Sequence changes in a minibinder against a bacterial hemerythrin-like domain-containing protein

The target is a bacterial hemerythrin-like domain-containing protein, represented by this sequence: MSRFAWDDSISLNIAAIDDQHKALISWIDALYESVQKCEGEQVIGDVLQKLISYVVMHFNEEERLMLSFNYPVFTSHRQEHDYYVTKLKDLQERFRKGEEISGDTLDFMADWIVCHIKGTDQNFGRFLREIPKK

The starting binder has this sequence: SLEELRQELKEIHREKFMKFAKGADKDYFKQLKELEKSGASEKEIHRFRMRMMRMLNMIIEGYLAVMDYLN

The predicted pose of the binder on its target:
Amino acid sequence: MSRFAWDDSISLNIAAIDDQHKALISWIDALYESVQKCEGEQVIGDVLQKLISYVVMHFNEEERLMLSFNYPVFTSHRQEHDYYVTKLKDLQERFRKGEEISGDTLDFMADWIVCHIKGTDQNFGRFLREIPKK
Amino acid sequence: SLEELRQELKEIHREKFMKFAKGADKDYFKQLKELEKSGASEKEIHRFRMRMMRMLNMIIEGYLAVMDYLN
Repeated sequence: MSRFAWDDSISLNIAAIDDQHKALISWIDALYESVQKCEGEQVIGDVLQKLISYVVMHFNEEERLMLSFNYPVFTSHRQEHDYYVTKLKDLQERFRKGEEISGDTLDFMADWIVCHIKGTDQNFGRFLREIPKK
Repeated sequence: SLEELRQELKEIHREKFMKFAKGADKDYFKQLKELEKSGASEKEIHRFRMRMMRMLNMIIEGYLAVMDYLN
């Protein structure tokens, strides 16, 4: 049963970004299921590694779009991105040191979906829809 | 014409919004850096960032609501 699922209200109407958000949500849901099955330790390291690589690419694409459309609150949005990257790297380092981080990782990922994807990213999507097309 | 007036009003509002939002964005970035230099805890800095994001989002939402009305 999916705990985190894509629905169309999450869409920014930017196919590449939406596909990236779908991938991130599916990975978060898979991690949640693995932790519920007590399989988290073997999965969480791999998930963190994938997330770090993928999220840097994902944030760079969003930032490039924001700059190309002169998004006026780009700097603050980028700071939010920097926070998530820093937190992921911290979680990865704590994992390498043998800390149990499954709960903290799930809390971080839930905050990412609720506050960033469903929150601040939506305002960028709305801004793009109001930019004159002609 | 009415359409020309509508487009003129949208451009005026967009210009004022862009200037205001960019200024608020830069001001909040400066405040964040000052807070970091002051030795504030990571928890305090995170709370400030969340407040900053919420206020900037409200500015954007207010602009978009006006643009929806003008459309």

All structures and binding outcomes described here are computed predictions, and none has been measured.

1. If the binder undergoes M50F, its complex with the target is predicted to form about as readily as before. Met50, in the binder's second helix, rests against target Cys115, whereas the phenylalanine only grazes it. Binder Met53 meanwhile gains a contact with target Ser76, which may offset the looser fit. The starting design remains the reference, the best design so far and the one on which the next change is made.

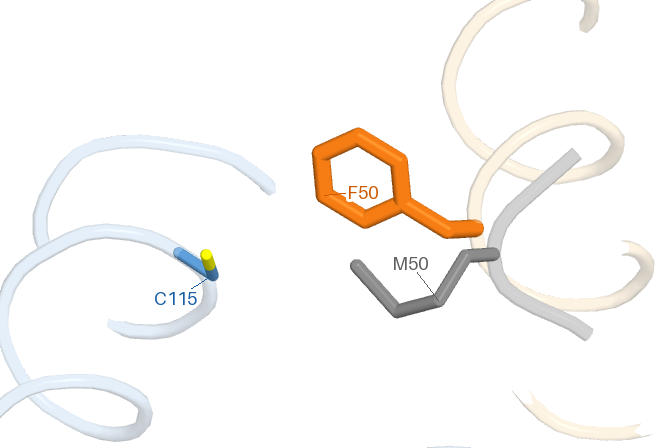
The binder change M50F beside target Cys115, with the old side chain in gray, the new one in orange and the target's residues in blue. The close-ups each come from a single predicted structure, whose polar contacts are dashed; a bond that most other predictions lack is treated as absent in the text.

2. The D25S and L64M form of the binder is predicted to grip the target far less tightly than the reference. Asp25, in the binder's first helix, lies against target Val73 and Thr75 and hydrogen-bonds to the backbone and side chains of Thr75 and Ser76. Leu64, in the second helix, touches target Arg126 and Glu130. The variant cannot be placed on the target with confidence. Serine may be too short to replace the aspartate's bonds, although the two changes are not separated here. Neither is kept.

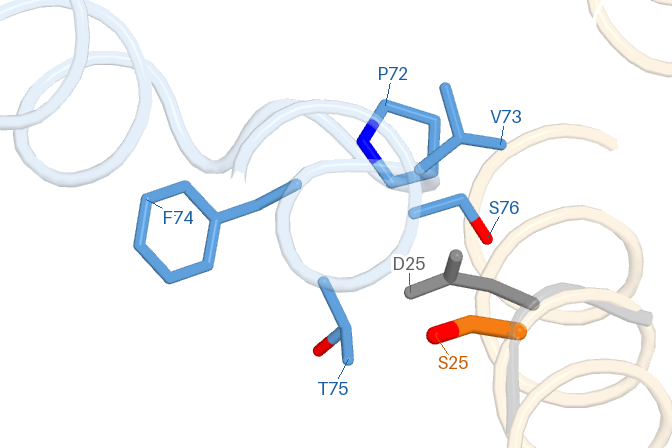
D25S, with the variant laid onto the earlier design's pose, beside target Pro72, Val73, Phe74, Thr75 and Ser76.

3. With R14H and L64V in place, predicted binding rises. In the binder's first helix, Arg14 touches only target Pro132, while histidine also reaches Phe127 and Ile131. Valine preserves the contacts of position 64 with target Arg126 and Glu130, and binder Met67 gains one with Pro132. A compact ring plausibly suits this nonpolar patch better than a long, charged side chain, but the gain belongs to the pair. Both changes enter the new reference.

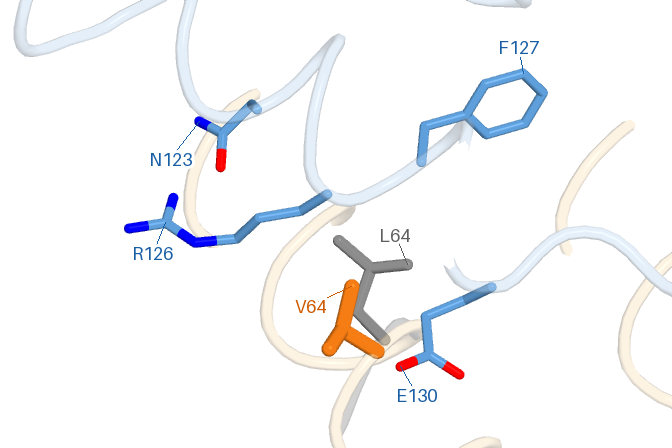
L64V beside target Asn123, Arg126, Phe127 and Glu130.

4. With F17L and I60N in place, the target is expected to be engaged far less well than by the reference. Binder Phe17 lies against target Pro72 and Phe127, and leucine holds neither contact. On the second helix, Asn60 still touches target Asn123, as Ile60 does, and adds a hydrogen bond to its backbone, while binder Met50 loses target Cys115. The added bond apparently cannot make up for the lost nonpolar packing, and both changes are discarded.

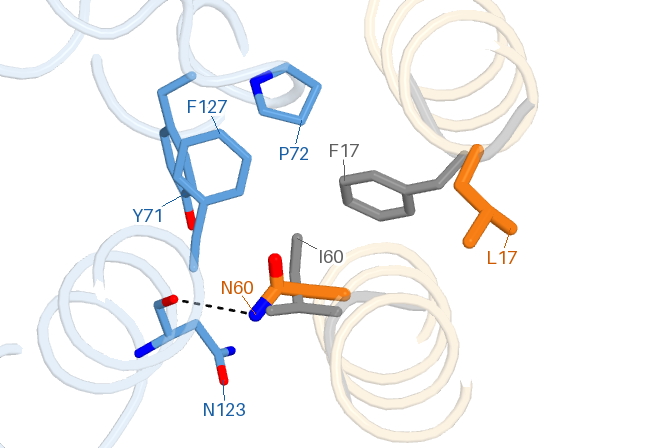
I60N and F17L with target Tyr71, Pro72, Asn123 and Phe127.

5. The pair D25Q and V64G is predicted to underperform the reference by a wide margin. No reliable bound arrangement emerges, so the new contacts are unknown. Glutamine is longer than aspartate and uncharged, which may spoil the hydrogen bonds to target Thr75 and Ser76. Glycine removes the side chain that meets target Arg126 and Glu130, and it also tends to weaken helices. Either change could be responsible, and the reference stands.

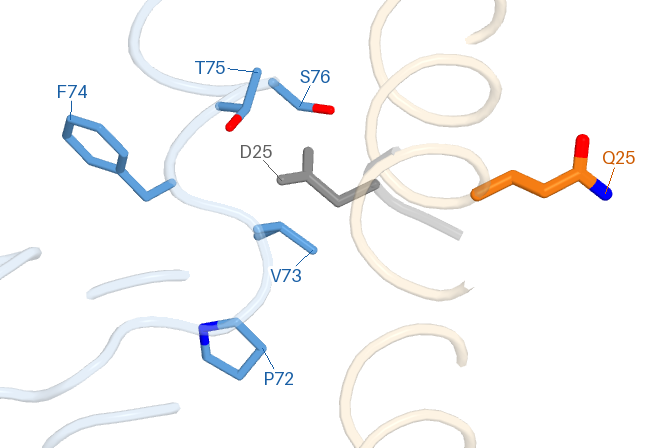
D25Q beside the target segment from Pro72 to Ser76.

6. If D25N and M53D are applied to the binder, modelled binding goes down sharply. Asn25 holds none of the aspartate's contacts, and Asp53 loses the methionine's packing against target Cys115 and Thr120. The binder shifts, parting its His14 from target Ile131 and its Phe17 from Pro72, and breaking the hydrogen bond from its Lys22 to Asn70. Removing a well-paired charge and placing another against an uncharged surface may both contribute. The pair is dropped.

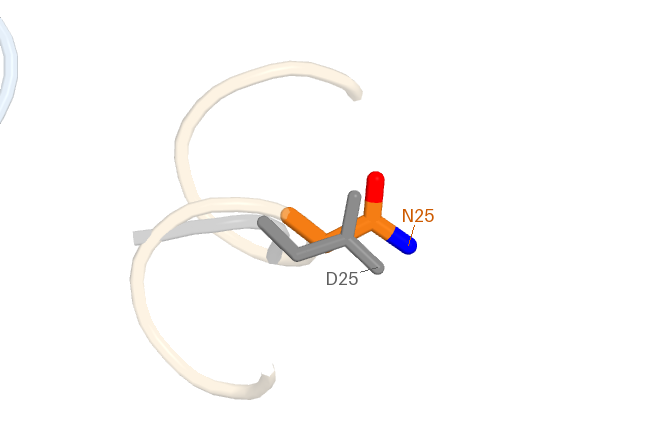
D25N, with the old binder laid onto the new pose and no target residue close enough to be drawn.

7. If the binder undergoes A21L, the complex is predicted to form far less readily. Ala21, on the first helix, sits against target Pro72. Leucine keeps that contact and adds Val73, but binder His14, Phe17 and Met18 lose target Ile131, Pro72 and Asn70, respectively. The larger side chain probably acts as a wedge, gaining a local contact at the expense of its neighbors along the helix. Alanine is retained.

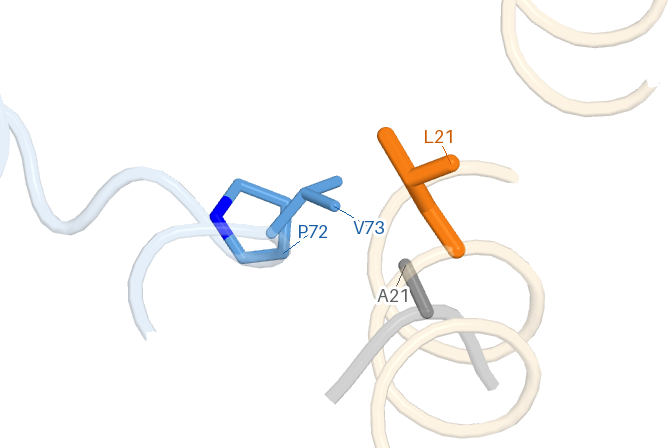
A21L beside target Pro72 and Val73.

8. The F17A and R49L form is expected to hold the target much less tightly than the reference. Binder Phe17 normally meets target Pro72 and Phe127, and Arg49, on the second helix, lies against target Tyr83. Neither replacement makes a lasting contact, and the binder adopts a different pose. Shortening side chains in two separate parts of the interface may leave too little to hold the original arrangement. Neither change is carried forward.

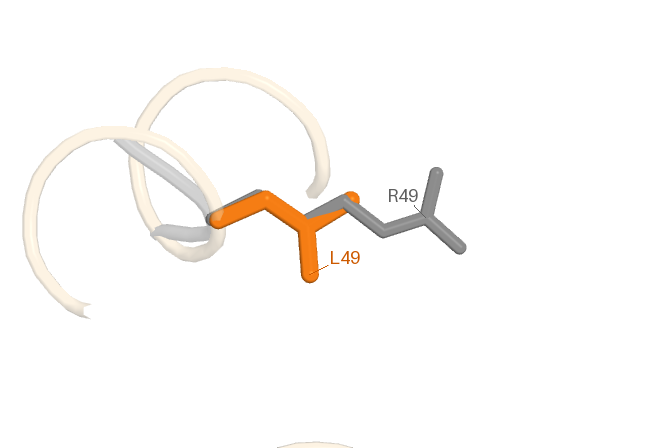
R49L, with the old binder laid onto the new pose and no target residue within drawing distance.

9. With L56A and I60R in place, computed binding falls steeply. Leu56 and Ile60, a turn apart on the binder's second helix, rest on target Val73 and Asn123, respectively. The variant sits differently on the target, with no stable contact from either new residue. A likely reading is that alanine is too small to reach Val73, that arginine is hard to accommodate in place of isoleucine, or both. The reference is unchanged.

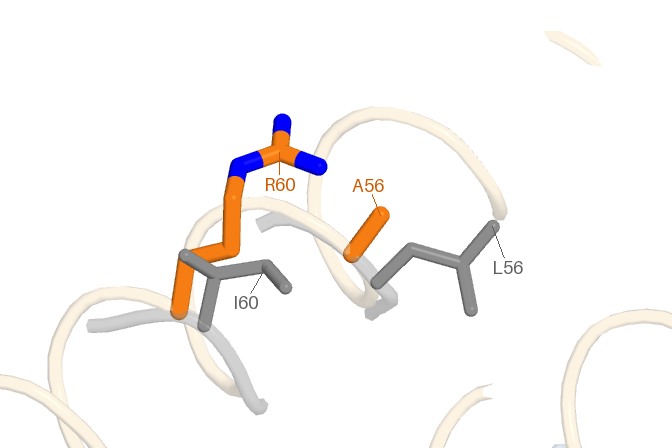
I60R and L56A, with the old binder laid onto the new pose and no target residue near enough to be shown.

10. With M18R in place, the binder is predicted to engage the target less well than the reference does. Met18, on the first helix, spans target Asn70, Pro72 and Phe127. Arginine trades this packing for a hydrogen bond to the backbone of Asn70, and binder Lys22 loses its own bond to that residue. The proline and phenylalanine rings seem better served by a nonpolar side chain than by a charged one, and methionine stays.

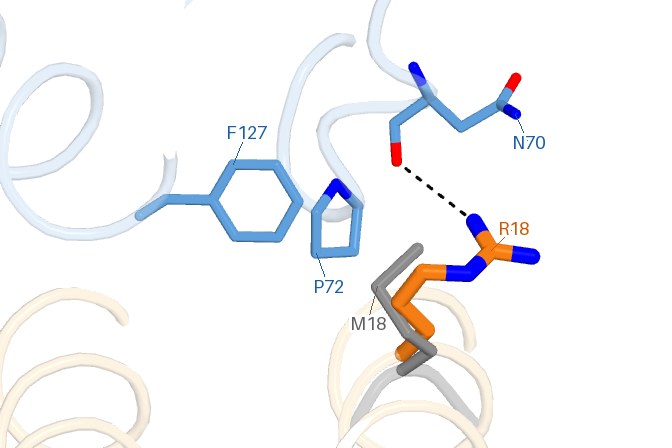
M18R beside target Asn70, Pro72 and Phe127.

11. The combination of D25F and H46W falls far short of the reference in predicted binding. Its placement on the target is too uncertain for contacts to be assigned. Phenylalanine adds bulk at position 25, and its ring cannot reproduce the hydrogen bonds to target Thr75 and Ser76. His46, on the binder's second helix, only brushes target Tyr83 and Asp111, so it has less to lose, although tryptophan could crowd that site. Both changes are set aside.

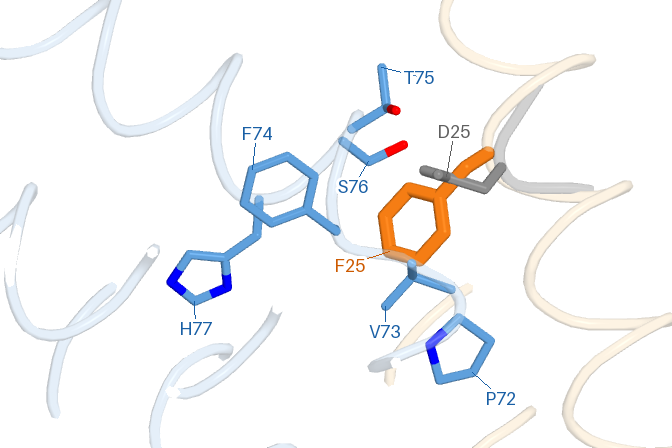
D25F, with the variant laid onto the earlier design's pose, beside the target segment from Pro72 to His77.

12. If M18K and D68H are applied, binding is expected to go down. Of the methionine's partners, Lys18 keeps only target Pro72. Binder Lys22 also loses target Asn70 and Pro72, and binder Leu56 loses Val73. Near the end of the second helix, His68 hydrogen-bonds to target Glu130, where Asp68 had brought like charges together. That exchange looks favorable but is presumably outweighed by the lost packing, which recalls step 10. The pair is not kept.

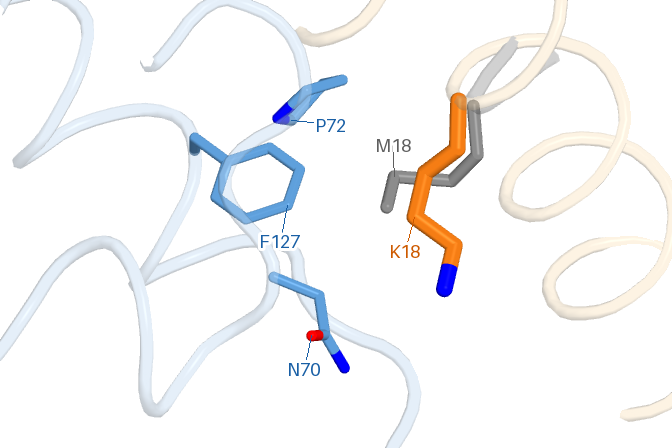
M18K beside target Asn70, Pro72 and Phe127.

13. If the binder undergoes E11N and I60Q, the modelled complex forms less readily. Glu11, on the first helix, has no persistent partner, and asparagine only skims target Pro132. Gln60 keeps the contact with target Asn123 and adds hydrogen bonds to its backbone and to Tyr71, yet binder His14 loses target Ile131 and binder Met67 loses Glu130. As in step 4, new polar bonds at position 60 accompany a poorer result, though a second change again obscures the cause. The reference stands.

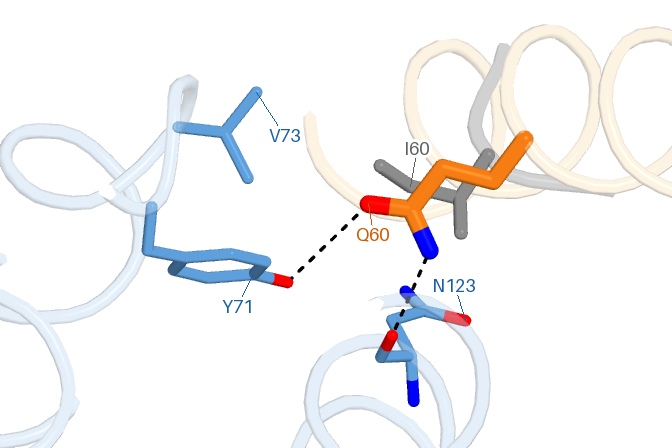
I60Q beside target Tyr71, Val73 and Asn123.

14. The A21V and E42G form is predicted to grip the target less tightly. Val21 still touches target Pro72, while glycine removes the salt bridge between Glu42, on the binder's second helix, and target Lys87. Binder Phe17 leaves target Pro72 and Phe127 for Ile131, which binder His14 loses. New contacts from binder His46 to target Cys115 and from binder Arg49 to Glu80 do not compensate. Crowding at position 21 would agree with step 7, but the missing salt bridge may matter too. Both changes are discarded.

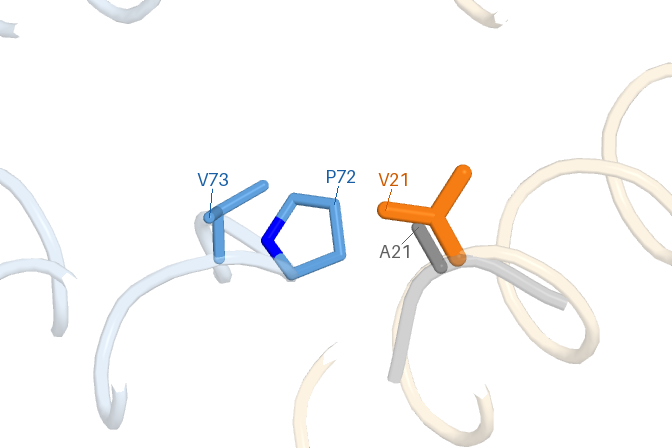
A21V beside target Pro72 and Val73.

15. The pair F29M and N57S is predicted to outperform the reference. On the first helix, Met29 keeps the phenylalanine's contacts with target Thr75 and Gln79 and adds Ser76, perhaps because a flexible chain follows this surface more closely than a rigid ring. On the second, Ser57 preserves the hydrogen bond to target Asn123 without the asparagine's packing. Neither change is tested alone, and they pass together into the new reference.

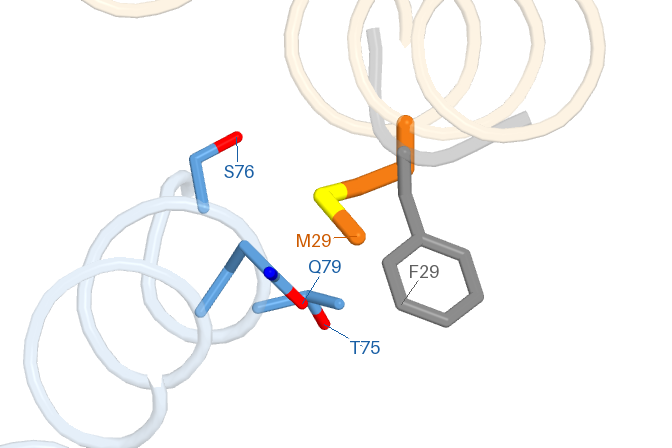
F29M beside target Thr75, Ser76 and Gln79.

16. If D25G is applied to the binder, predicted binding goes down sharply. Glycine has no side chain to lie against target Val73 and Thr75 or to accept hydrogen bonds from Thr75 and Ser76, and the variant finds no dependable position on the target. Because the change is made alone, it shows that position 25 matters in its own right, although added helix flexibility may compound the loss of contacts. Aspartate is retained.

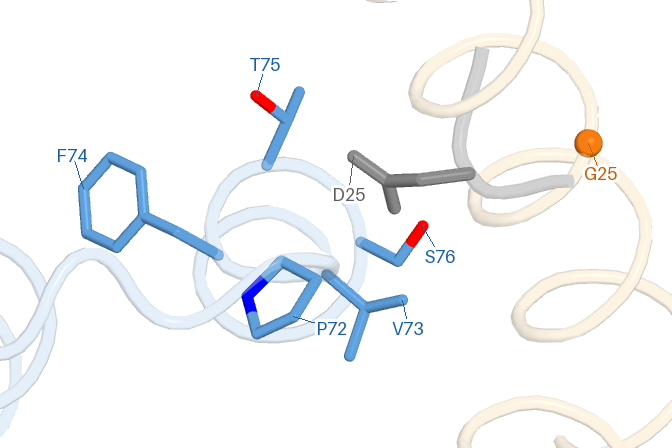
D25G beside the target segment from Pro72 to Ser76.

17. If the binder undergoes D25Y, the complex is expected to form far less readily. Again there is no trustworthy bound structure from which to read contacts. Tyrosine can form hydrogen bonds, but its hydroxyl sits at the far end of a large ring. Together with the other replacements at this position, the result suggests that target Thr75 and Ser76 need a partner that is both short and negatively charged. The reference is unchanged.

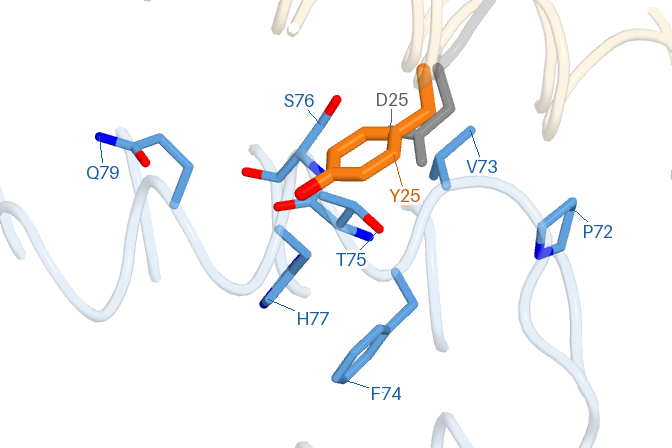
D25Y, with the variant laid onto the earlier design's pose, beside target Pro72 to His77 and Gln79.

18. The H14Y form of the binder is predicted to grip the target more tightly. In the current reference, His14 touches target Ile131 and Pro132 but lacks the contact with Phe127 seen in step 3. Tyrosine reaches Phe127 while keeping the others, so its larger aromatic ring probably covers the nonpolar patch more fully. The gain can be assigned to this change alone, and it is kept.

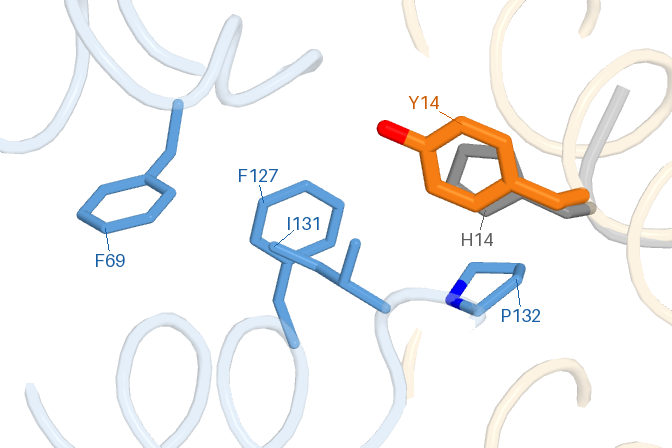
H14Y beside target Phe69, Phe127, Ile131 and Pro132.

The best design overall is that of step 18, which differs from the start by R14Y, F29M, N57S and L64V. It is predicted to bind far better than the starting design, and its interface is modelled with confidence. Its sequence is: SLEELRQELKEIHYEKFMKFAKGADKDYMKQLKELEKSGASEKEIHRFRMRMMRMLSMIIEGYVAVMDYLN

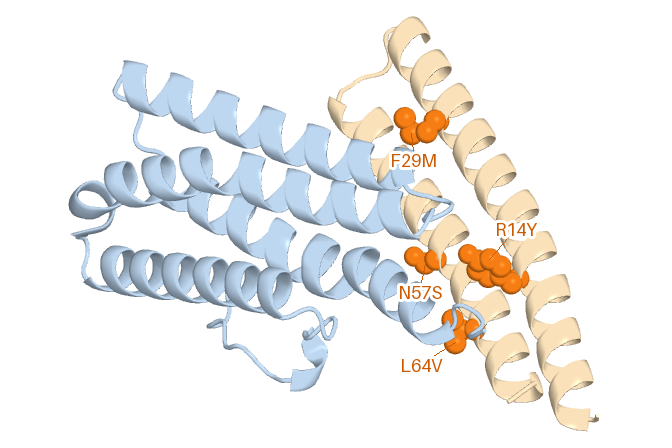
The whole final complex, with the target in pale blue, the binder in pale orange and the side chains that differ from the start as orange spheres.

The predictions most consistently favor aspartate at binder position 25, where it bonds to the backbone of target Thr75 and Ser76 and to the Ser76 side chain. Every variant lacking it fares far worse, whether the replacement is small, an amide or aromatic. Along the same helix, they favor an aromatic and nonpolar face against target Pro72, Phe127, Ile131 and Pro132, made of tyrosine at 14, phenylalanine at 17 and methionine at 18, with a small alanine at 21 that appears to let the helix sit close.

The remaining preferences rest mostly on paired changes and are less certain. Methionine at binder position 29 is favored together with serine at 57, which keeps a hydrogen bond to target Asn123. The better designs retain nonpolar side chains at 53, 56, 60 and 64, along with Arg49 against target Tyr83 and Glu42 paired with target Lys87, while position 50 accepts methionine or phenylalanine. The predictions argue against replacing Asp25, enlarging Ala21 or putting a positive charge at 18 and, more tentatively, against shrinking Phe17 or making position 60 polar. On this target, they do not favor a new hydrogen bond gained at the cost of existing packing.